Side-chain chemistry of a nanobody against a bacterial helix-turn-helix protein

A surface of helices and short loops poses a mixed chemical problem: a binder must cover its nonpolar atoms while finding partners for the polar groups it takes away from water. Here that surface belongs to a bacterial HTH cro/C1-type domain-containing protein, and the binder is a nanobody of 121 residues. All structures are modelled, so every effect on binding is a prediction rather than a measurement.

Target sequence: MVDFYEYSTPELVRLLGERFKEYRIRCNLTQKDVSEQSGIGLTTIHKFENGTAGNISLSTFIVLLKVVGQINEIDHVLPELPESPYQMRREDRKAQRVRHTK

Starting nanobody: QVQLVETGGGLVQPGGSLRLSCTASGFTSNEPFMHWVRQAPGKGLEWLSGIQVYVGFTWYADSVKGRFTISRDNAKNTLYLQMNSLQPDDTAVYFCAKGWSGPPGLDYDYWGQGTQVTVSS

Numbering runs sequentially along each chain, not by an antibody scheme. The nanobody uses all three binding loops: CDR1 (N30, P32, F33), CDR2 (Q52, Y54, F57, W59) and CDR3 (W100, G102). Each mutant is made from and compared with the current lead, which at first is the starting sequence.

The first mutant combines Y to F at position 54 with V to G at position 55. Y54 lies against target K66, G69 and I71, while V55 grazes target Q37, K66 and V67. The computed effect on binding is negative. No reliable pose emerges, so the loss of the hydroxyl cannot be separated from that of the valine side chain.

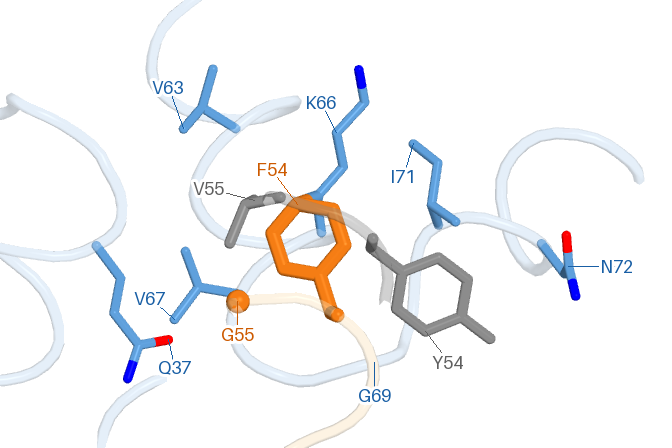
Y to F at position 54 and V to G at position 55, with old side chains gray, new ones orange, and target residues including K66, V67, G69 and I71 blue. Throughout, dashed lines are the polar contacts of just the one model drawn; a bond that most other predictions lack is treated as absent in the text.

Take G to P at position 102, where the glycine backbone hydrogen-bonds to the backbone of target C27. Carrying proline, the binder is predicted to bind less well. Its placement is uncertain, but proline lacks an amide hydrogen and restricts the backbone, either of which could disrupt that bond.

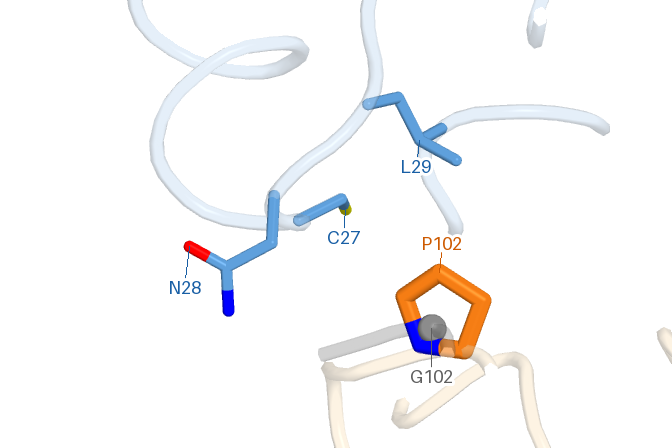
G to P at position 102, beside target C27, N28 and L29.

G to A at position 102 alters the same partner of target C27. This mutation is expected to strengthen the complex, and the mutant becomes the current lead. The backbone bond survives, and alanine also meets target L29. Its methyl group probably adds nonpolar contact while leaving the backbone able to pair.

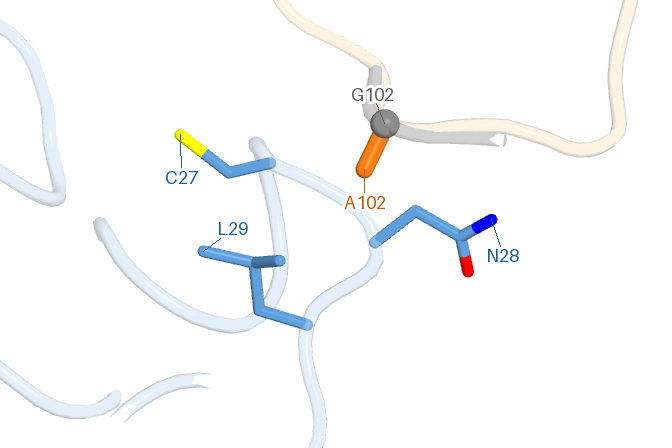
G to A at position 102, beside target C27, N28 and L29.

Q to N at position 52 shortens a side chain that hydrogen-bonds to the backbone of target K66 and V67. Following this mutation, modelled binding improves greatly, and the change is carried forward. Asparagine bonds to target Q37 and the V67 backbone, and binder V55 settles against target K66. The shorter amide seems to fit the spacing better, with less flexibility to lose on binding.

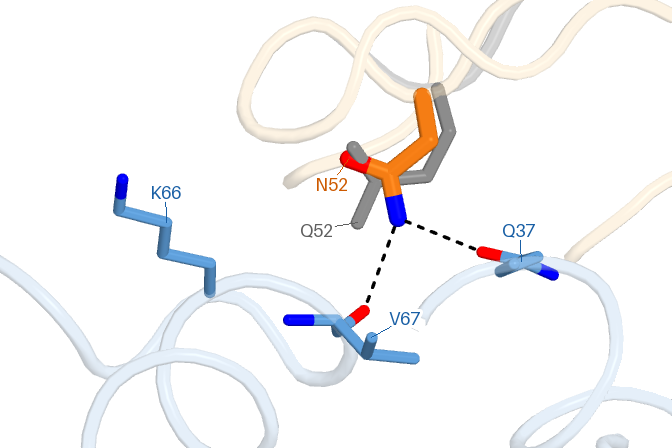
Q to N at position 52, with target Q37, K66 and V67.

Now pair P to E at position 32 with F to K at position 57. P32 rests on target G69, and F57 on target E36 and Q37. Against the current lead, the computed effect is strongly negative. There is no dependable pose to explain it; both mutations replace a nonpolar ring with a charged chain, and either could be responsible.

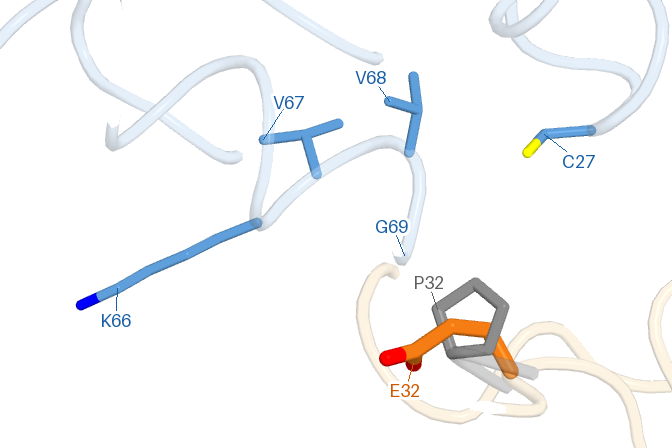
P to E at position 32, with target C27 and K66 through G69.

Another mutant joins V to M at position 55 with P to G at position 103. V55 contacts target K66 and V67, whereas P103 has no consistent partner. With both mutations, the binder is predicted to bind better and becomes the current lead. Methionine extends the contact to target V63, and glycine brushes target C27 and N28. Binder S101 gains a hydrogen bond to target N28, while binder W59 leaves target Q37. Wider nonpolar coverage, a more adaptable CDR3, or both may account for the gain.

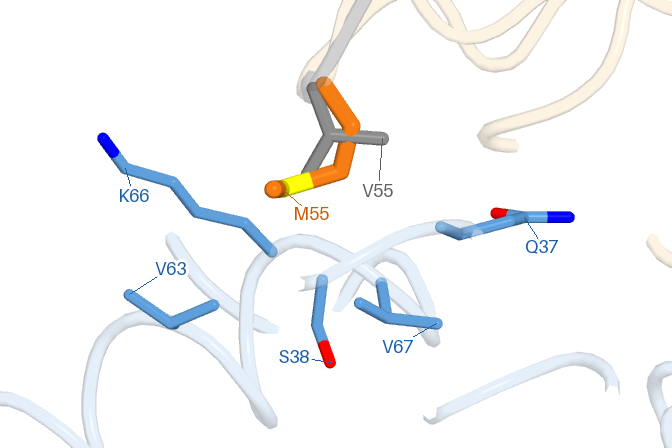
V to M at position 55, with target V63, K66 and V67.

G to A at position 103 adds a methyl group where glycine only skims target C27 and N28. This is expected to leave binding about the same, so glycine stays. Alanine lies against target N28, apparently to little benefit.

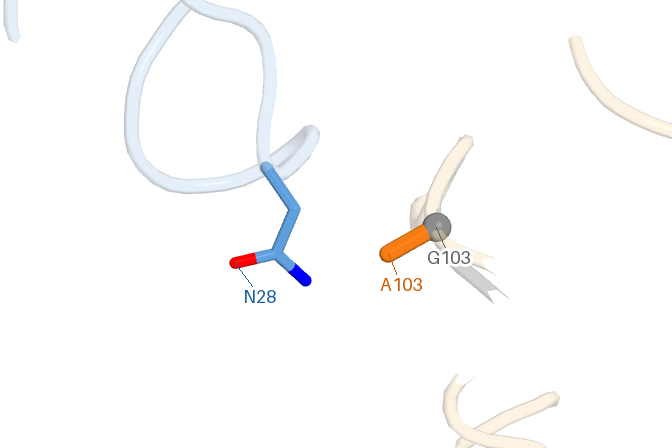
G to A at position 103, beside target N28.

G to L at position 103 puts more bulk at that light contact with target C27 and N28. After this mutation, predicted binding is essentially unchanged, and the current lead stands. Leucine also meets N28, whose polar side chain probably offers little reward for extra hydrocarbon.

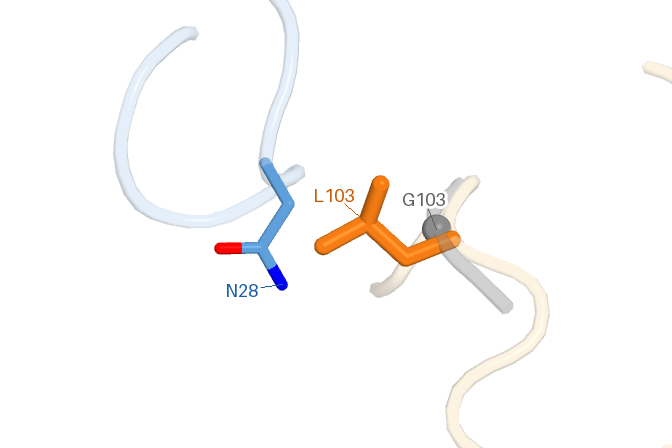
G to L at position 103, beside target N28.

M to I at position 55 replaces the residue covering target V63, K66 and V67. The computed effect is flat, and methionine is retained. Isoleucine keeps K66 and V67 but misses V63, suggesting that reaching V63 is not essential.

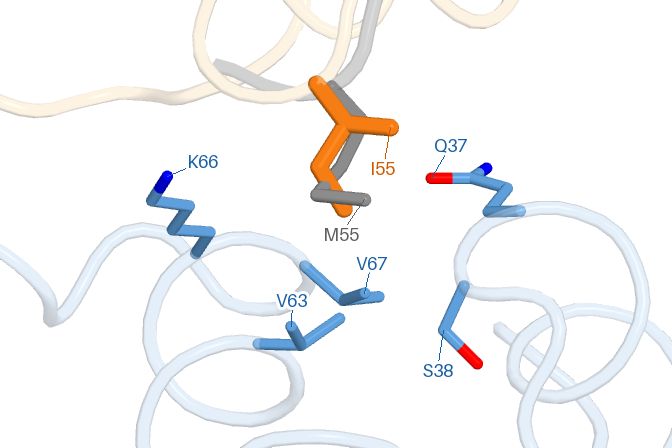
M to I at position 55, with target V63, K66 and V67.

F to Y at position 57 adds a hydroxyl to the ring lying on target E36 and Q37. Carrying tyrosine, the binder is predicted to match the current lead, which stays. The same contacts persist, so the shared ring is probably what matters.

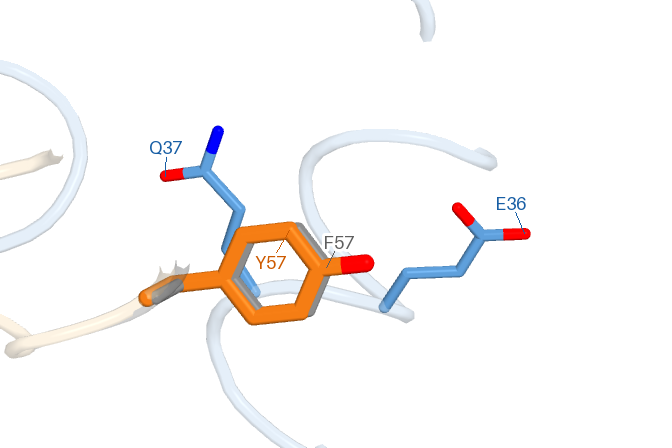
F to Y at position 57, with target E36 and Q37.

Consider W to D at position 100, where tryptophan sits against target R26 and G69. This mutation is expected to weaken the complex severely. Aspartate makes only glancing contact with target R26 and C27. A negative charge near arginine may look attractive, but it apparently cannot replace the broad surface of the indole ring.

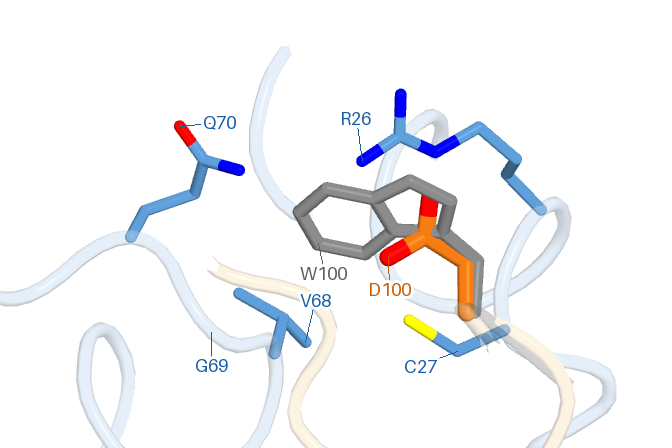
W to D at position 100, with target R26, C27 and G69.

F to V at position 33 changes the CDR1 residue that covers target C27 and L29. With this mutation, the modelled complex shows impaired binding. Valine holds no lasting contact with the target; although nonpolar, it is probably too short to reach.

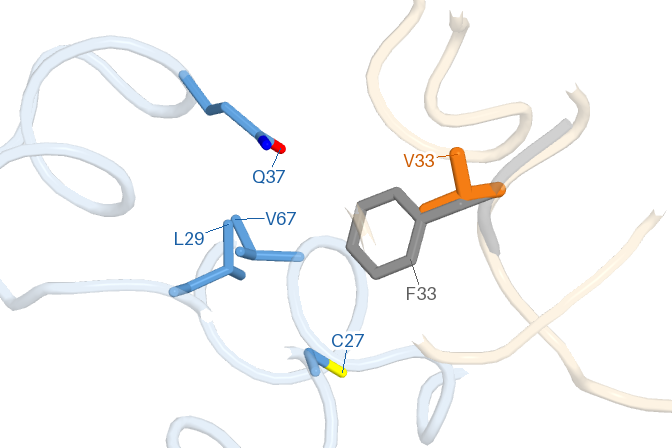
F to V at position 33, with target C27, L29, Q37 and V67.

W to Q at position 100 puts a neutral amide in place of the ring on target R26 and G69. The computed effect is negative. Glutamine lies against target R26 and C27 but loses G69. Its greater length and lack of charge may explain why it costs less than aspartate.

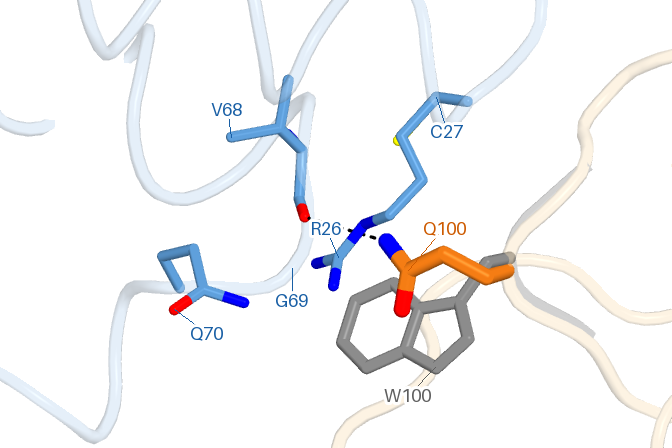
W to Q at position 100, with target R26, C27 and G69.

F to Y at position 33 adds a hydroxyl to the ring on target C27 and L29. With tyrosine, the binder is about unchanged in predicted binding, so phenylalanine stays. Tyrosine contacts target C27 and Q37, and hydrogen-bonds to Q37 and the V67 backbone. Binder N52 shifts its backbone partner from target V67 to K66, and both it and binder M55 now lean on target Q37. The new bonds may simply offset the lost L29 contact and the cost of shedding water.

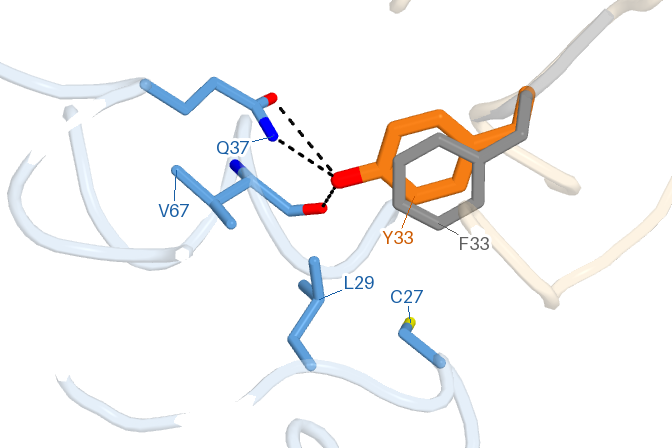
F to Y at position 33, with target C27, L29, Q37 and V67.

M to G at position 55 removes the side chain spanning target V63, K66 and V67. The complex is expected to be much weaker. Glycine makes no stable contact, presumably leaving this patch uncovered and CDR2 more flexible.

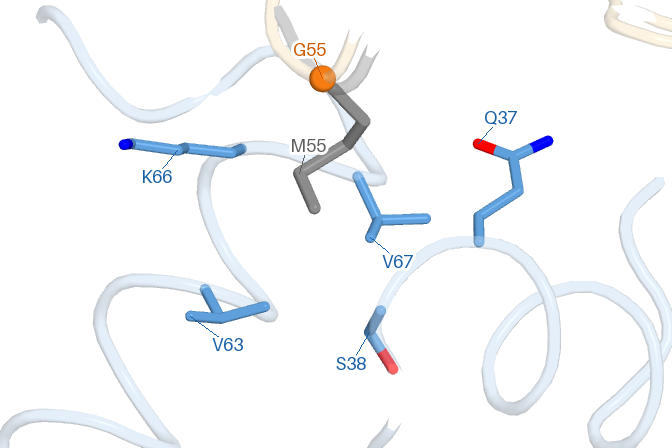
M to G at position 55, with target V63, K66 and V67.

N to G at position 52 removes the amide bonded to target Q37 and the V67 backbone. Following this mutation, predicted binding falls sharply. Glycine has no consistent partner, which supports the idea that a well-placed amide, and not smallness alone, makes asparagine effective.

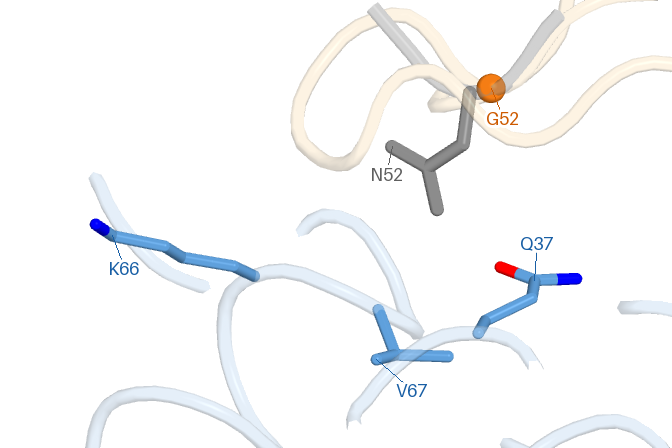
N to G at position 52, with target Q37, K66 and V67.

S to Q at position 101 lengthens the residue that hydrogen-bonds to target N28. The computed effect is strongly negative. Glutamine bonds instead to the backbone of target R26, and binder W59 regains target Q37. The short link to N28 may seat CDR3 in a way that the substitute bond cannot.

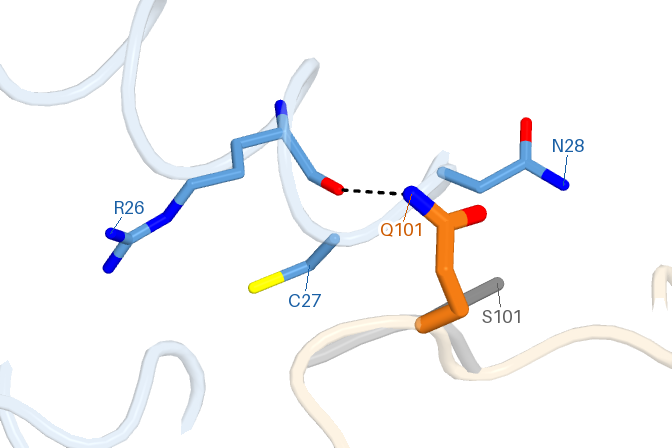
S to Q at position 101, with target R26, C27 and N28.

M to S at position 55 puts a small polar group where methionine meets target V63, K66 and V67. Carrying serine, the binder is predicted to bind less well. It only grazes target Q37, and probably lacks the size and nonpolar character that suit this patch.

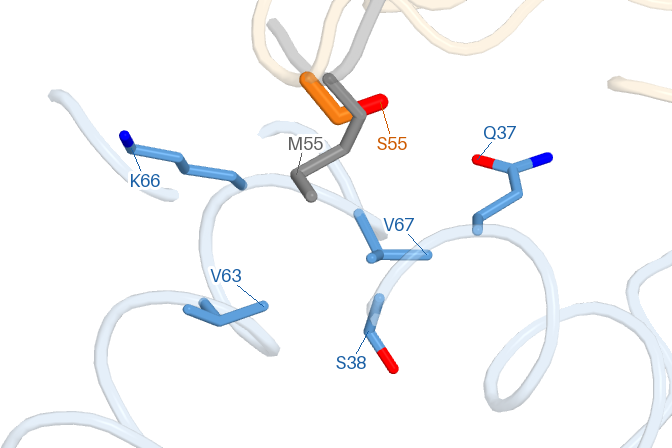
M to S at position 55, with target Q37, V63, K66 and V67.

F to M at position 57 exchanges the ring on target E36 and Q37 for a flexible chain. This is expected to weaken the complex greatly. Methionine keeps Q37 but loses E36, while binder W59 returns to target Q37. Since tyrosine is tolerated here, a flat ring seems to matter more than nonpolar character alone.

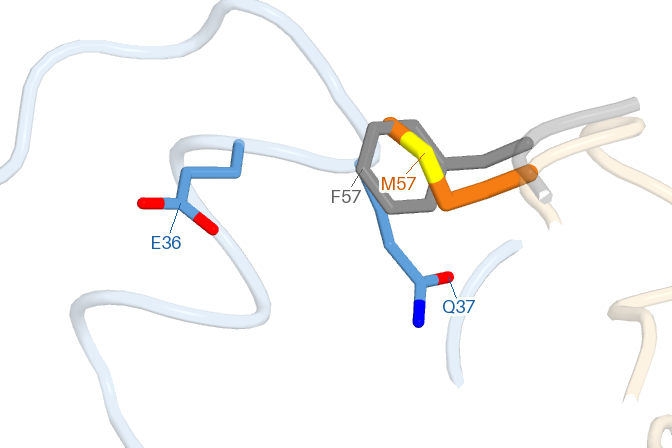
F to M at position 57, with target E36 and Q37.

The best design overall carries Q to N at position 52, V to M at position 55, G to A at position 102 and P to G at position 103. It is predicted to bind far better than the start, and its interface is modelled with confidence.

Final nanobody: QVQLVETGGGLVQPGGSLRLSCTASGFTSNEPFMHWVRQAPGKGLEWLSGINVYMGFTWYADSVKGRFTISRDNAKNTLYLQMNSLQPDDTAVYFCAKGWSAGPGLDYDYWGQGTQVTVSS

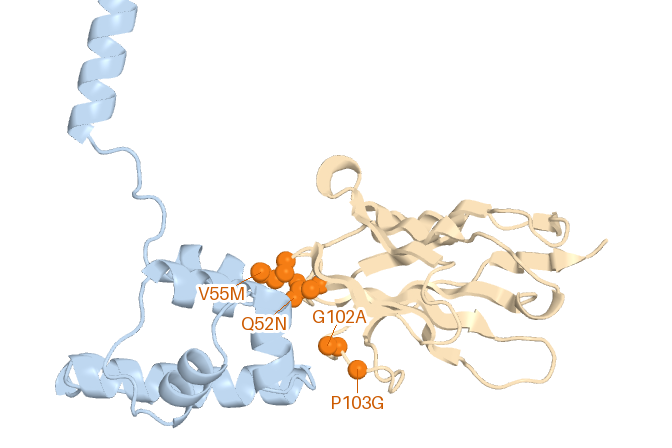
The whole final complex, with the target pale blue, the binder pale orange, and side chains that differ from the start as orange spheres.

Against this target, the predictions favor short polar side chains set among broad packing residues. Binder position 52 prefers asparagine, bridging target Q37 and the V67 backbone, and position 101 is well served by serine bonded to target N28. Position 102 favors alanine, which pairs with the backbone of target C27 and touches L29. Position 55 suits a sizeable nonpolar chain, methionine or isoleucine, over target K66 and V67. Aromatic rings are favored at 33 and 57, where phenylalanine and tyrosine both serve, and tryptophan at 100. Position 103 accepts glycine, alanine or leucine. Binder N30, P32 and Y54 complete the interface along target K66 to N72, though none is varied alone.

The predictions argue against proline at 102, glycine at 52, glycine or serine at 55, glutamine at 101, and giving up the rings at 33, 57 or 100, even for a charge that looks complementary.